A binder at this site had to cover exposed aromatic and aliphatic side chains, spread over helices and loops, while accommodating the charged and polar groups among them. The target was a methylated-DNA-protein-cysteine methyltransferase related protein from Gammaproteobacteria, possibly a single domain of it, and the binder was a nanobody. All structures and binding effects described here were computed, and however plausible, none was measured.

Target: MFTVIGAIPRGKVASYGQVARLAGFPNYARKVGQLLKHLPPESTLPWYRVVNSQRRISFASDSDKFQEQKQRLEAEGVTFSGTNLIAKQCFWE

Starting nanobody: QVQLVESGGGLVQAGGSLRLSCAASGSITNILMMGWYRQAPGKQRELVAAIFLEESIGYADSVKGRFTLSRDNAKNTVYLQMNSLKPEDTAVYYCNVYKYRDYWGQGTQVTVSS

The predicted pose of the binder on its target:
């Protein structure tokens, strides 16, 4: 799972389900989210490149975590429609 | 820093069994994942079995029902019991811990002859 997340290219995103499937654990999408929630701040893992299957950041749009994730993705060239819909061409699949 | 000590690989005939062990030591608090990867010649390294958040165990579909991951709670040691081995299980098996980043063992060869 973490190897798959680390392999997501700059400027691309993957869903929790895609990460789980590529790791060979297709029923573990929720576990991917759980693991990322426990990721310590020292980690350089690109946690922000993982989003939900509806092409949205999972944090509330008025939260600091949402703004941090969105800013990091935009700095990599990821485009949003409106507040929280990631362009389909930015998906790693 | 995390240190991993692996043992238990070898040569076995198809249908046979092996038990791998891996002991983690050093800075081992807050481990997110501990388990086993394998890499066959010419293939990508793949996750075989892992304990996630010290709570739940997951298996790759290709080994489910044949391999069992277990833990000695006192020693941060995991065991991979590999039963009903097939030639396609032939690989180098790596112990892995994820904390801030991946930590890897040196790998142990498992060879299953037909």
């Amino acid at each position: 799972m973490f190897t798959v997340i680390g392999a997501i290219p700059r400027g691309k995103v993957a869903s929790y389900g895609q990460v789980a499937r590529l790791a060979g654990f297709p029923n573990y999408a929720r576990k991917v989210g759980q693991l990322l929630k426990h990721l310590p701040p020292e980690s350089t893992l690109p946690w922000y490149r993982v989003v939900n299957s509806q092409r949205r950041i999972s944090f509330a749009s008025d939260s600091d975590k949402f703004q941090e994730q969105k800013q990091r993705l935009e700095a990599e060239g990821v485009t949003f429609s409106g507040t929280n819909l990631i362009a389909k061409q930015c998906f790693w699949e | 820093q995390v240190q991993l000590v692996e043992s238990g690989g070898g040569l076995v005939q198809a249908g046979g069994s092996l038990r791998l062990s891996c002991a983690a030591s050093g800075s081992i608090t807050n481990i997110l994942m501990m388990g086993w990867y394998r890499q066959a010649p010419g293939k990508q390294r793949e996750l075989v079995a892992a304990i996630f958040l010290e709570e739940s165990i997951g298996y790759a579909d290709s080994v489910k029902g044949r391999f069992t991951l277990s833990r000695d709670n006192a020693k941060n040691t995991v065991y991979l019991q590999m039963n009903s081995l097939k030639p396609e299980d032939t690989a180098v098996y790596y112990c892995n811990v994820y904390k801030y980043r991946d930590y890897w063992g040196q790998g142990t060869q498992v060879t299953v002859s037909s």

Residues are numbered sequentially along each chain, not by an antibody scheme. At the start, the nanobody's CDR1 residues L32 and M33 and CDR3 residue Y98 gathered around target F2, while F52 and L53 in CDR2 lay along the target helix carrying L35. Each variant was compared with its parent, the best design up to that point.

## Variant 1: Y98L

Y98L in CDR3 scored far below the parent. The tyrosine had rested against target F2 and L39, and with leucine the nanobody could not be placed reliably. Leucine is hydrophobic but shorter and branched, which suggested that this position needed the reach or flat face of a ring.

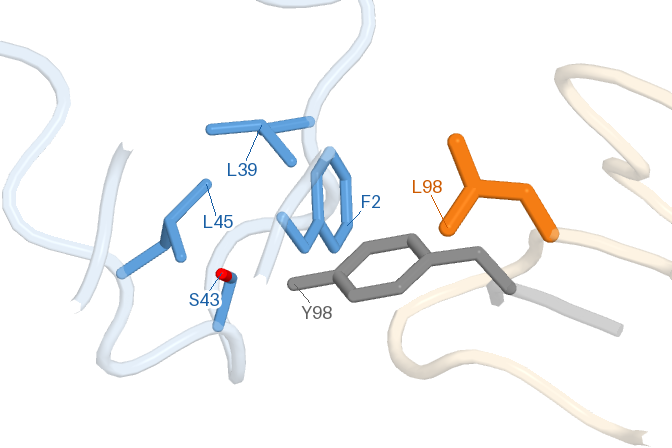
Y98L is shown with target F2, L39, S43 and L45, with the old side chain in gray, the new one in orange and target residues in blue. Dashes in these pictures mark polar contacts in a single prediction; some don't hold up in repeat predictions, and the text doesn't count them.

## Variant 2: K99L

K99L, next along CDR3, was computed to be favorable and entered the parent. Lysine and leucine both only grazed target P40, so the contacts did not explain the gain. Removing a charge or changing the loop's conformational preferences may have helped.

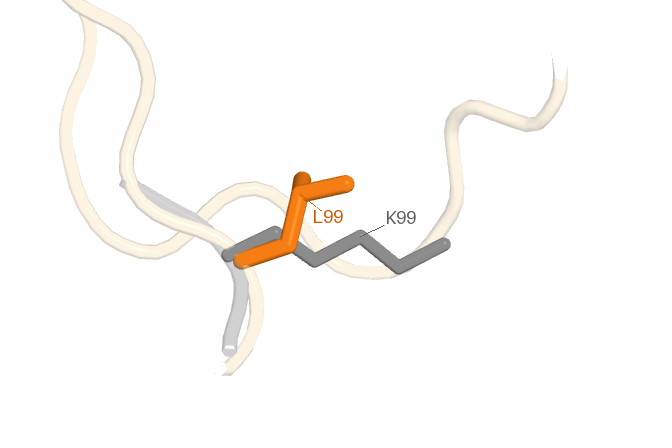
K99L is shown, with no target residue near enough to be drawn.

## Variant 3: Y98S

Y98S scored far below the new parent. Here the tyrosine had hydrogen-bonded to target S43 as well as touching target F2 and L39, whereas serine gave no dependable binding mode. Serine retained a hydroxyl, but was probably too short to replace any of these interactions.

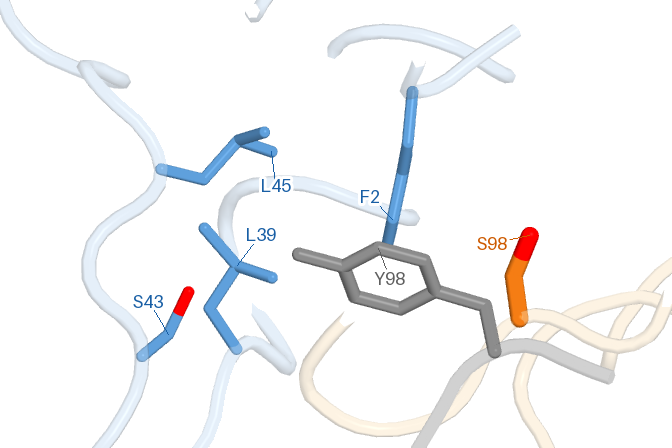
Y98S is shown with target F2, L39, S43 and L45.

## Variant 4: L53H

In CDR2, L53H was computed to be strongly unfavorable. Leucine had lain against Q34, L35 and H38 on the target helix, and histidine left the complex uncertain. A rigid, polar ring was presumably a poor match for a surface that an aliphatic side chain had covered.

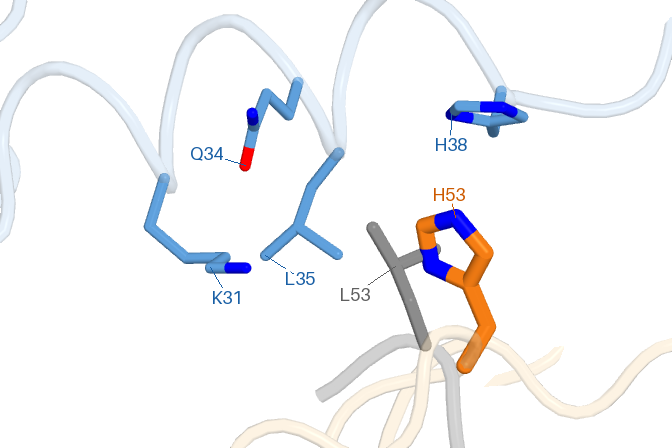
L53H is shown with target K31, Q34, L35 and H38.

## Variant 5: L32Y

The CDR1 substitution L32Y scored far below the parent. Leucine had fitted among target F2, H38 and L39, but no credible arrangement emerged with tyrosine. The space between these three side chains was probably too small for the larger ring.

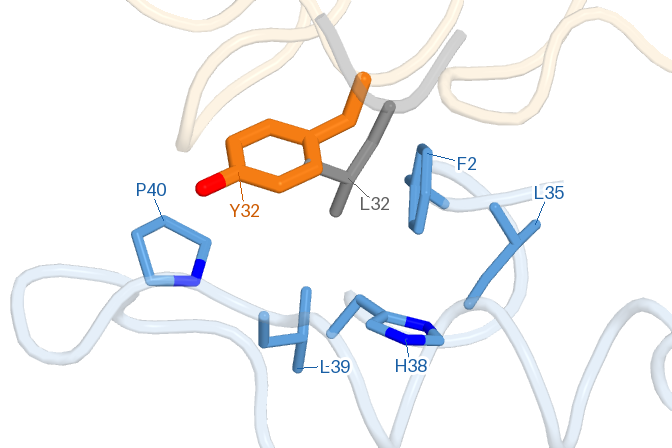
L32Y is shown with target F2, L35, H38, L39 and P40.

## Variant 6: M34R and Y59T

Together, M34R in CDR1 and Y59T in CDR2 scored above the parent, and both were carried forward. Nanobody position 34 had no persistent target contact before or after, and position 59 only brushed target F25 and Y28 in either form. The new contacts arose elsewhere, as framework residues Y37 and W104 settled against target T3. The benefit therefore seemed indirect, and could not be assigned to either substitution alone.

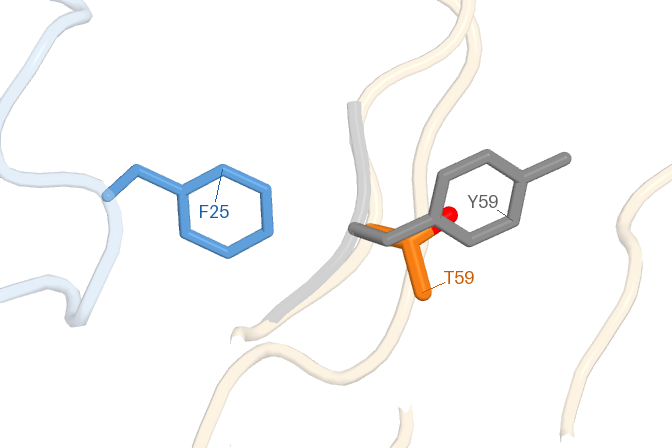
Y59T is shown with target F25.

## Variant 7: L99F

L99F was computed to be unfavorable, so leucine stayed. Like leucine, phenylalanine made only glancing contact with target P40. The larger hydrophobic side chain added nothing to the interface, although the contacts did not reveal why it did worse.

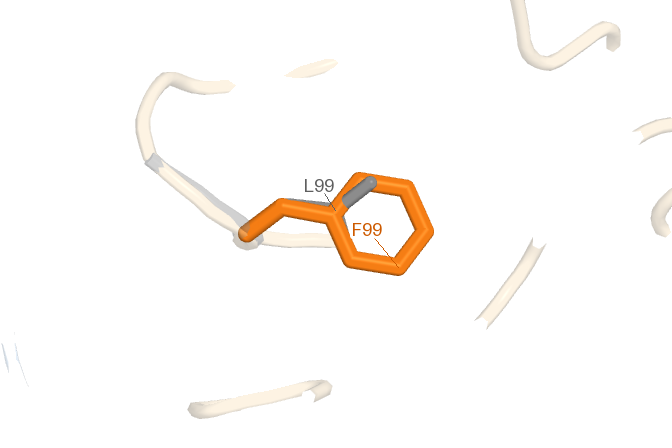
L99F is shown, with no target residue close enough to appear.

## Variant 8: G58A

G58A in CDR2 scored far below the parent. Glycine had scarcely reached target F25 and Y28, and the added methyl group pressed against both. Elsewhere, however, nanobody Y37 lost target T3, F52 lost target Y28, and Y100 lost target P40. The methyl may have acted as a wedge, making a local contact at the expense of the wider fit.

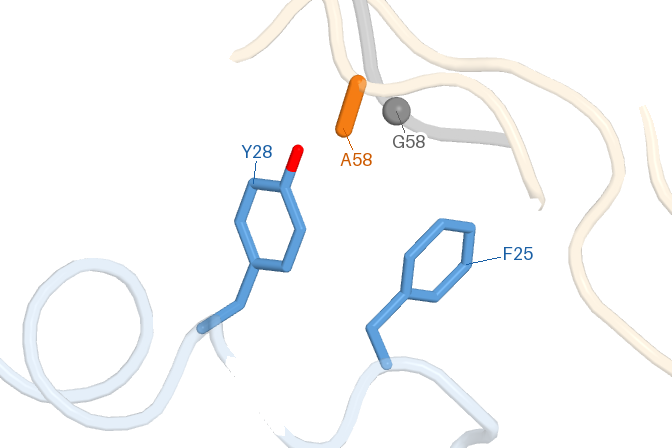
G58A is shown with target F25 and Y28.

## Variant 9: S56Y and Y98F

Combining S56Y in CDR2 with Y98F in CDR3 was computed to be strongly unfavorable. In the parent, S56 had hydrogen-bonded to target K31 and Y98 had leaned on target F2 and L39; the variant had no trustworthy placement. One substitution added considerable bulk and the other removed a hydroxyl, but this variant alone could not separate their effects.

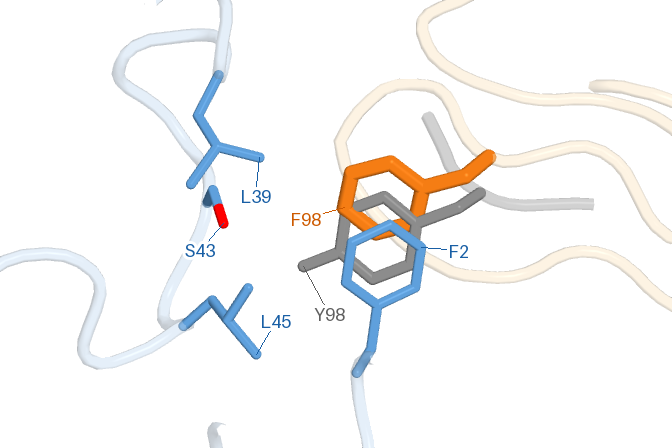
Y98F is shown with target F2, L39, S43 and L45.

## Variant 10: Y98L and Y100Q

The CDR3 pair Y98L and Y100Q scored far below the parent. L98 kept contact with target F2 but not L39. Y100 had lain along target P40, E42 and S43, with a backbone hydrogen bond to S43, whereas glutamine merely skimmed target F2.

The nanobody also shifted. Its L47, T59 and D102 formed hydrogen bonds with target G24, Y28 and M1, respectively, while its L32, M33 and Y37 parted from target L39, F2 and T3. The new bonds apparently did not repay the lost packing. Since Y98L had already been damaging alone, the share due to Y100Q remained unclear.

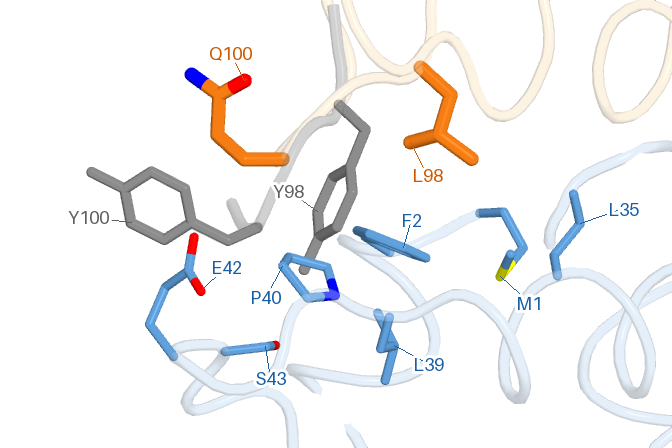
Y98L and Y100Q are shown with target M1, F2, L35, L39, P40, E42 and S43.

## Variant 11: M33Q

M33Q in CDR1 scored above the parent and was kept. Glutamine preserved methionine's contact with target F2 and added a hydrogen bond to the backbone of target M1. Farther away, framework D61 gained a backbone-to-backbone hydrogen bond with target G24 and contact with target P26. Glutamine probably suited the position because it offered a similar length for packing, with an amide tip able to satisfy a nearby backbone group.

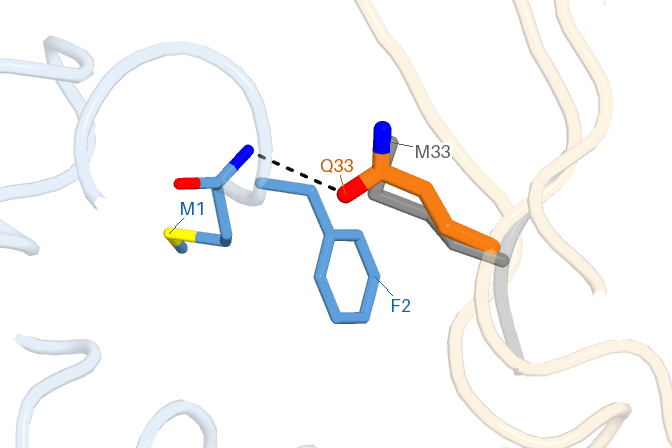
M33Q is shown with target M1 and F2.

## Variant 12: Q33F

At the same position, Q33F was computed to be strongly unfavorable. Phenylalanine still touched target F2, but its side chain could not hydrogen-bond to target M1. Nanobody Y37 bonded to that backbone instead and left target T3, while D61 lost target G24 and P26. With methionine also ranking behind glutamine, a slender side chain with a polar end seemed preferable to a purely hydrophobic one.

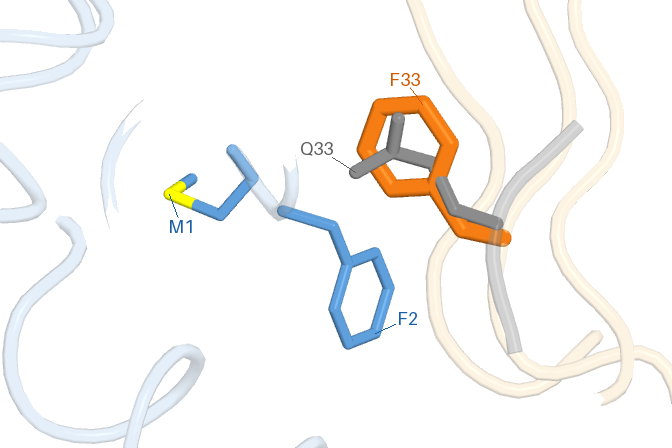
Q33F is shown with target M1 and F2.

## Variant 13: L32Y

L32Y, now tested beside Q33, scored far below the parent. Leucine's contacts with target F2, H38 and L39 again gave way to an uncertain complex. The same result in two backgrounds strengthened the inference that tyrosine did not fit this space.

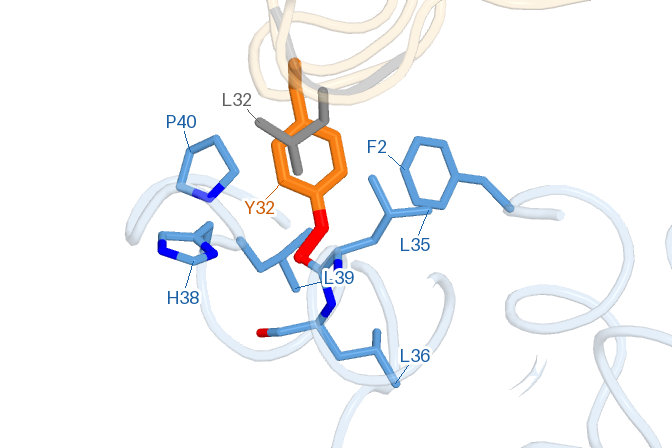
L32Y is shown with target F2, L35, L36, H38, L39 and P40.

## Variant 14: Y100P

Y100P in CDR3 scored below the parent. Proline retained contact with target P40 but gave up target E42 and S43, including the backbone hydrogen bond. Nearby, nanobody Y98 lost both its contact with target L39 and its bond to S43. Proline lacks a backbone NH and restricts the chain's shape, so it may have distorted the loop as well as covering less surface.

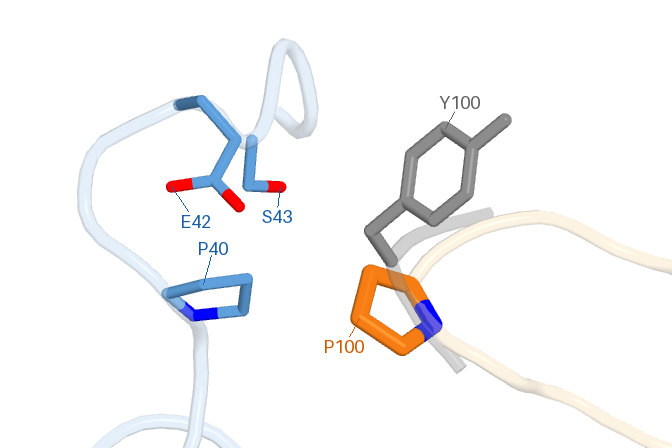
Y100P is shown with target P40, E42 and S43.

## Variant 15: S56D and L99V

S56D with L99V scored about level with the parent, and neither was adopted. Aspartate replaced serine's hydrogen bond to target K31 with a salt bridge, while valine, like leucine, hardly met target P40. A salt bridge can yield little once the cost of stripping water from its charges is paid. Alternatively, the two substitutions may have offset each other.

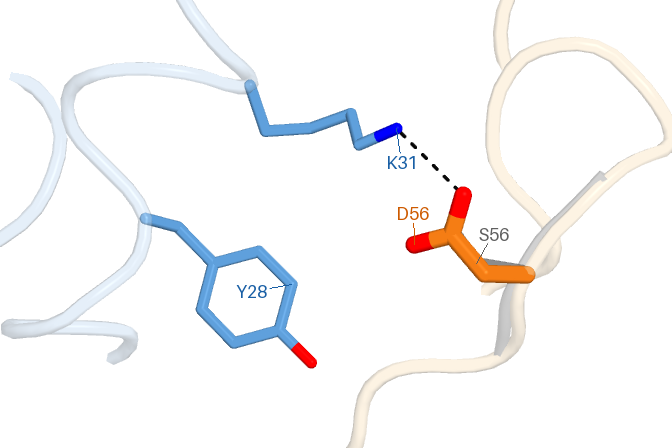
S56D is shown with target Y28 and K31.

## Variant 16: Y98F

Y98F alone was computed to be roughly neutral, and the parent kept tyrosine. Phenylalanine held on to target F2 and L39 without the hydrogen bond to target S43. Meanwhile, nanobody L32 gained contact with target L35, and Y37 bonded to the backbone of target M1.

Set beside leucine and serine at this position, the result suggested that the ring mattered much more than the hydroxyl. It also pointed to S56Y as the likelier problem in variant 9, although that variant had a different parent.

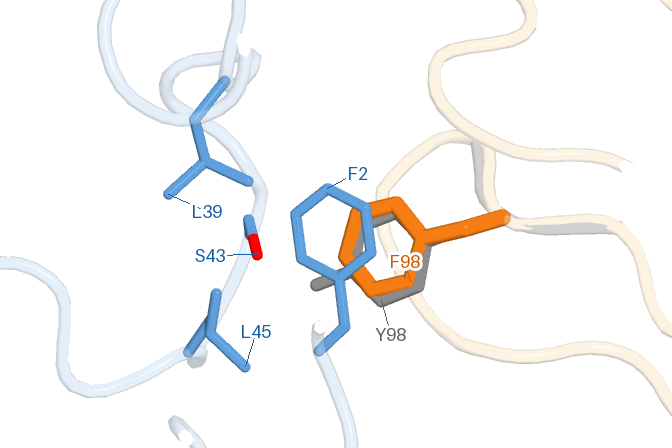
Y98F is shown with target F2, L39, S43 and L45.

## The resulting design

The best design was variant 11, carrying M33Q, M34R, Y59T and K99L. It scored far above the starting nanobody, and its interface was predicted with confidence.

Final nanobody: QVQLVESGGGLVQAGGSLRLSCAASGSITNILQRGWYRQAPGKQRELVAAIFLEESIGTADSVKGRFTLSRDNAKNTVYLQMNSLKPEDTAVYYCNVYLYRDYWGQGTQVTVSS

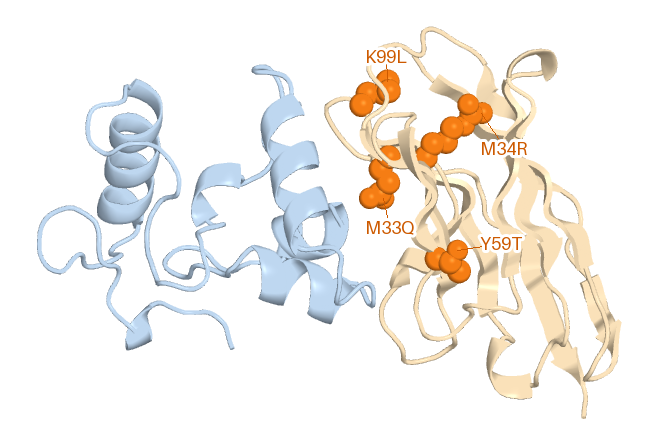
The whole final complex is shown with the target in pale blue, the nanobody in pale orange and the side chains changed from the start as orange spheres.

The predictions favored a closely fitted cluster around target F2: leucine at nanobody position 32, an aromatic ring at 98, and glutamine at 33 to combine packing with a bond to the target backbone. Nanobody F52, which was never varied, and L53 covered the helix around target L35, while Y100 lay along the target loop from P40 to S43. A small polar side chain at 56 met target K31, with no evident advantage from a charge. Framework residues extended the interface to target T3 and G24 through P26.

Outside the main contacts, the predictions preferred leucine to lysine or phenylalanine at nanobody position 99, and favored R34 and T59 as a pair. They argued against large rings at 32, 33 and probably 56, histidine at 53, even an added methyl at 58, loss of the ring at 98, and proline at 100. New contacts accompanied better predicted binding only when the existing packing survived.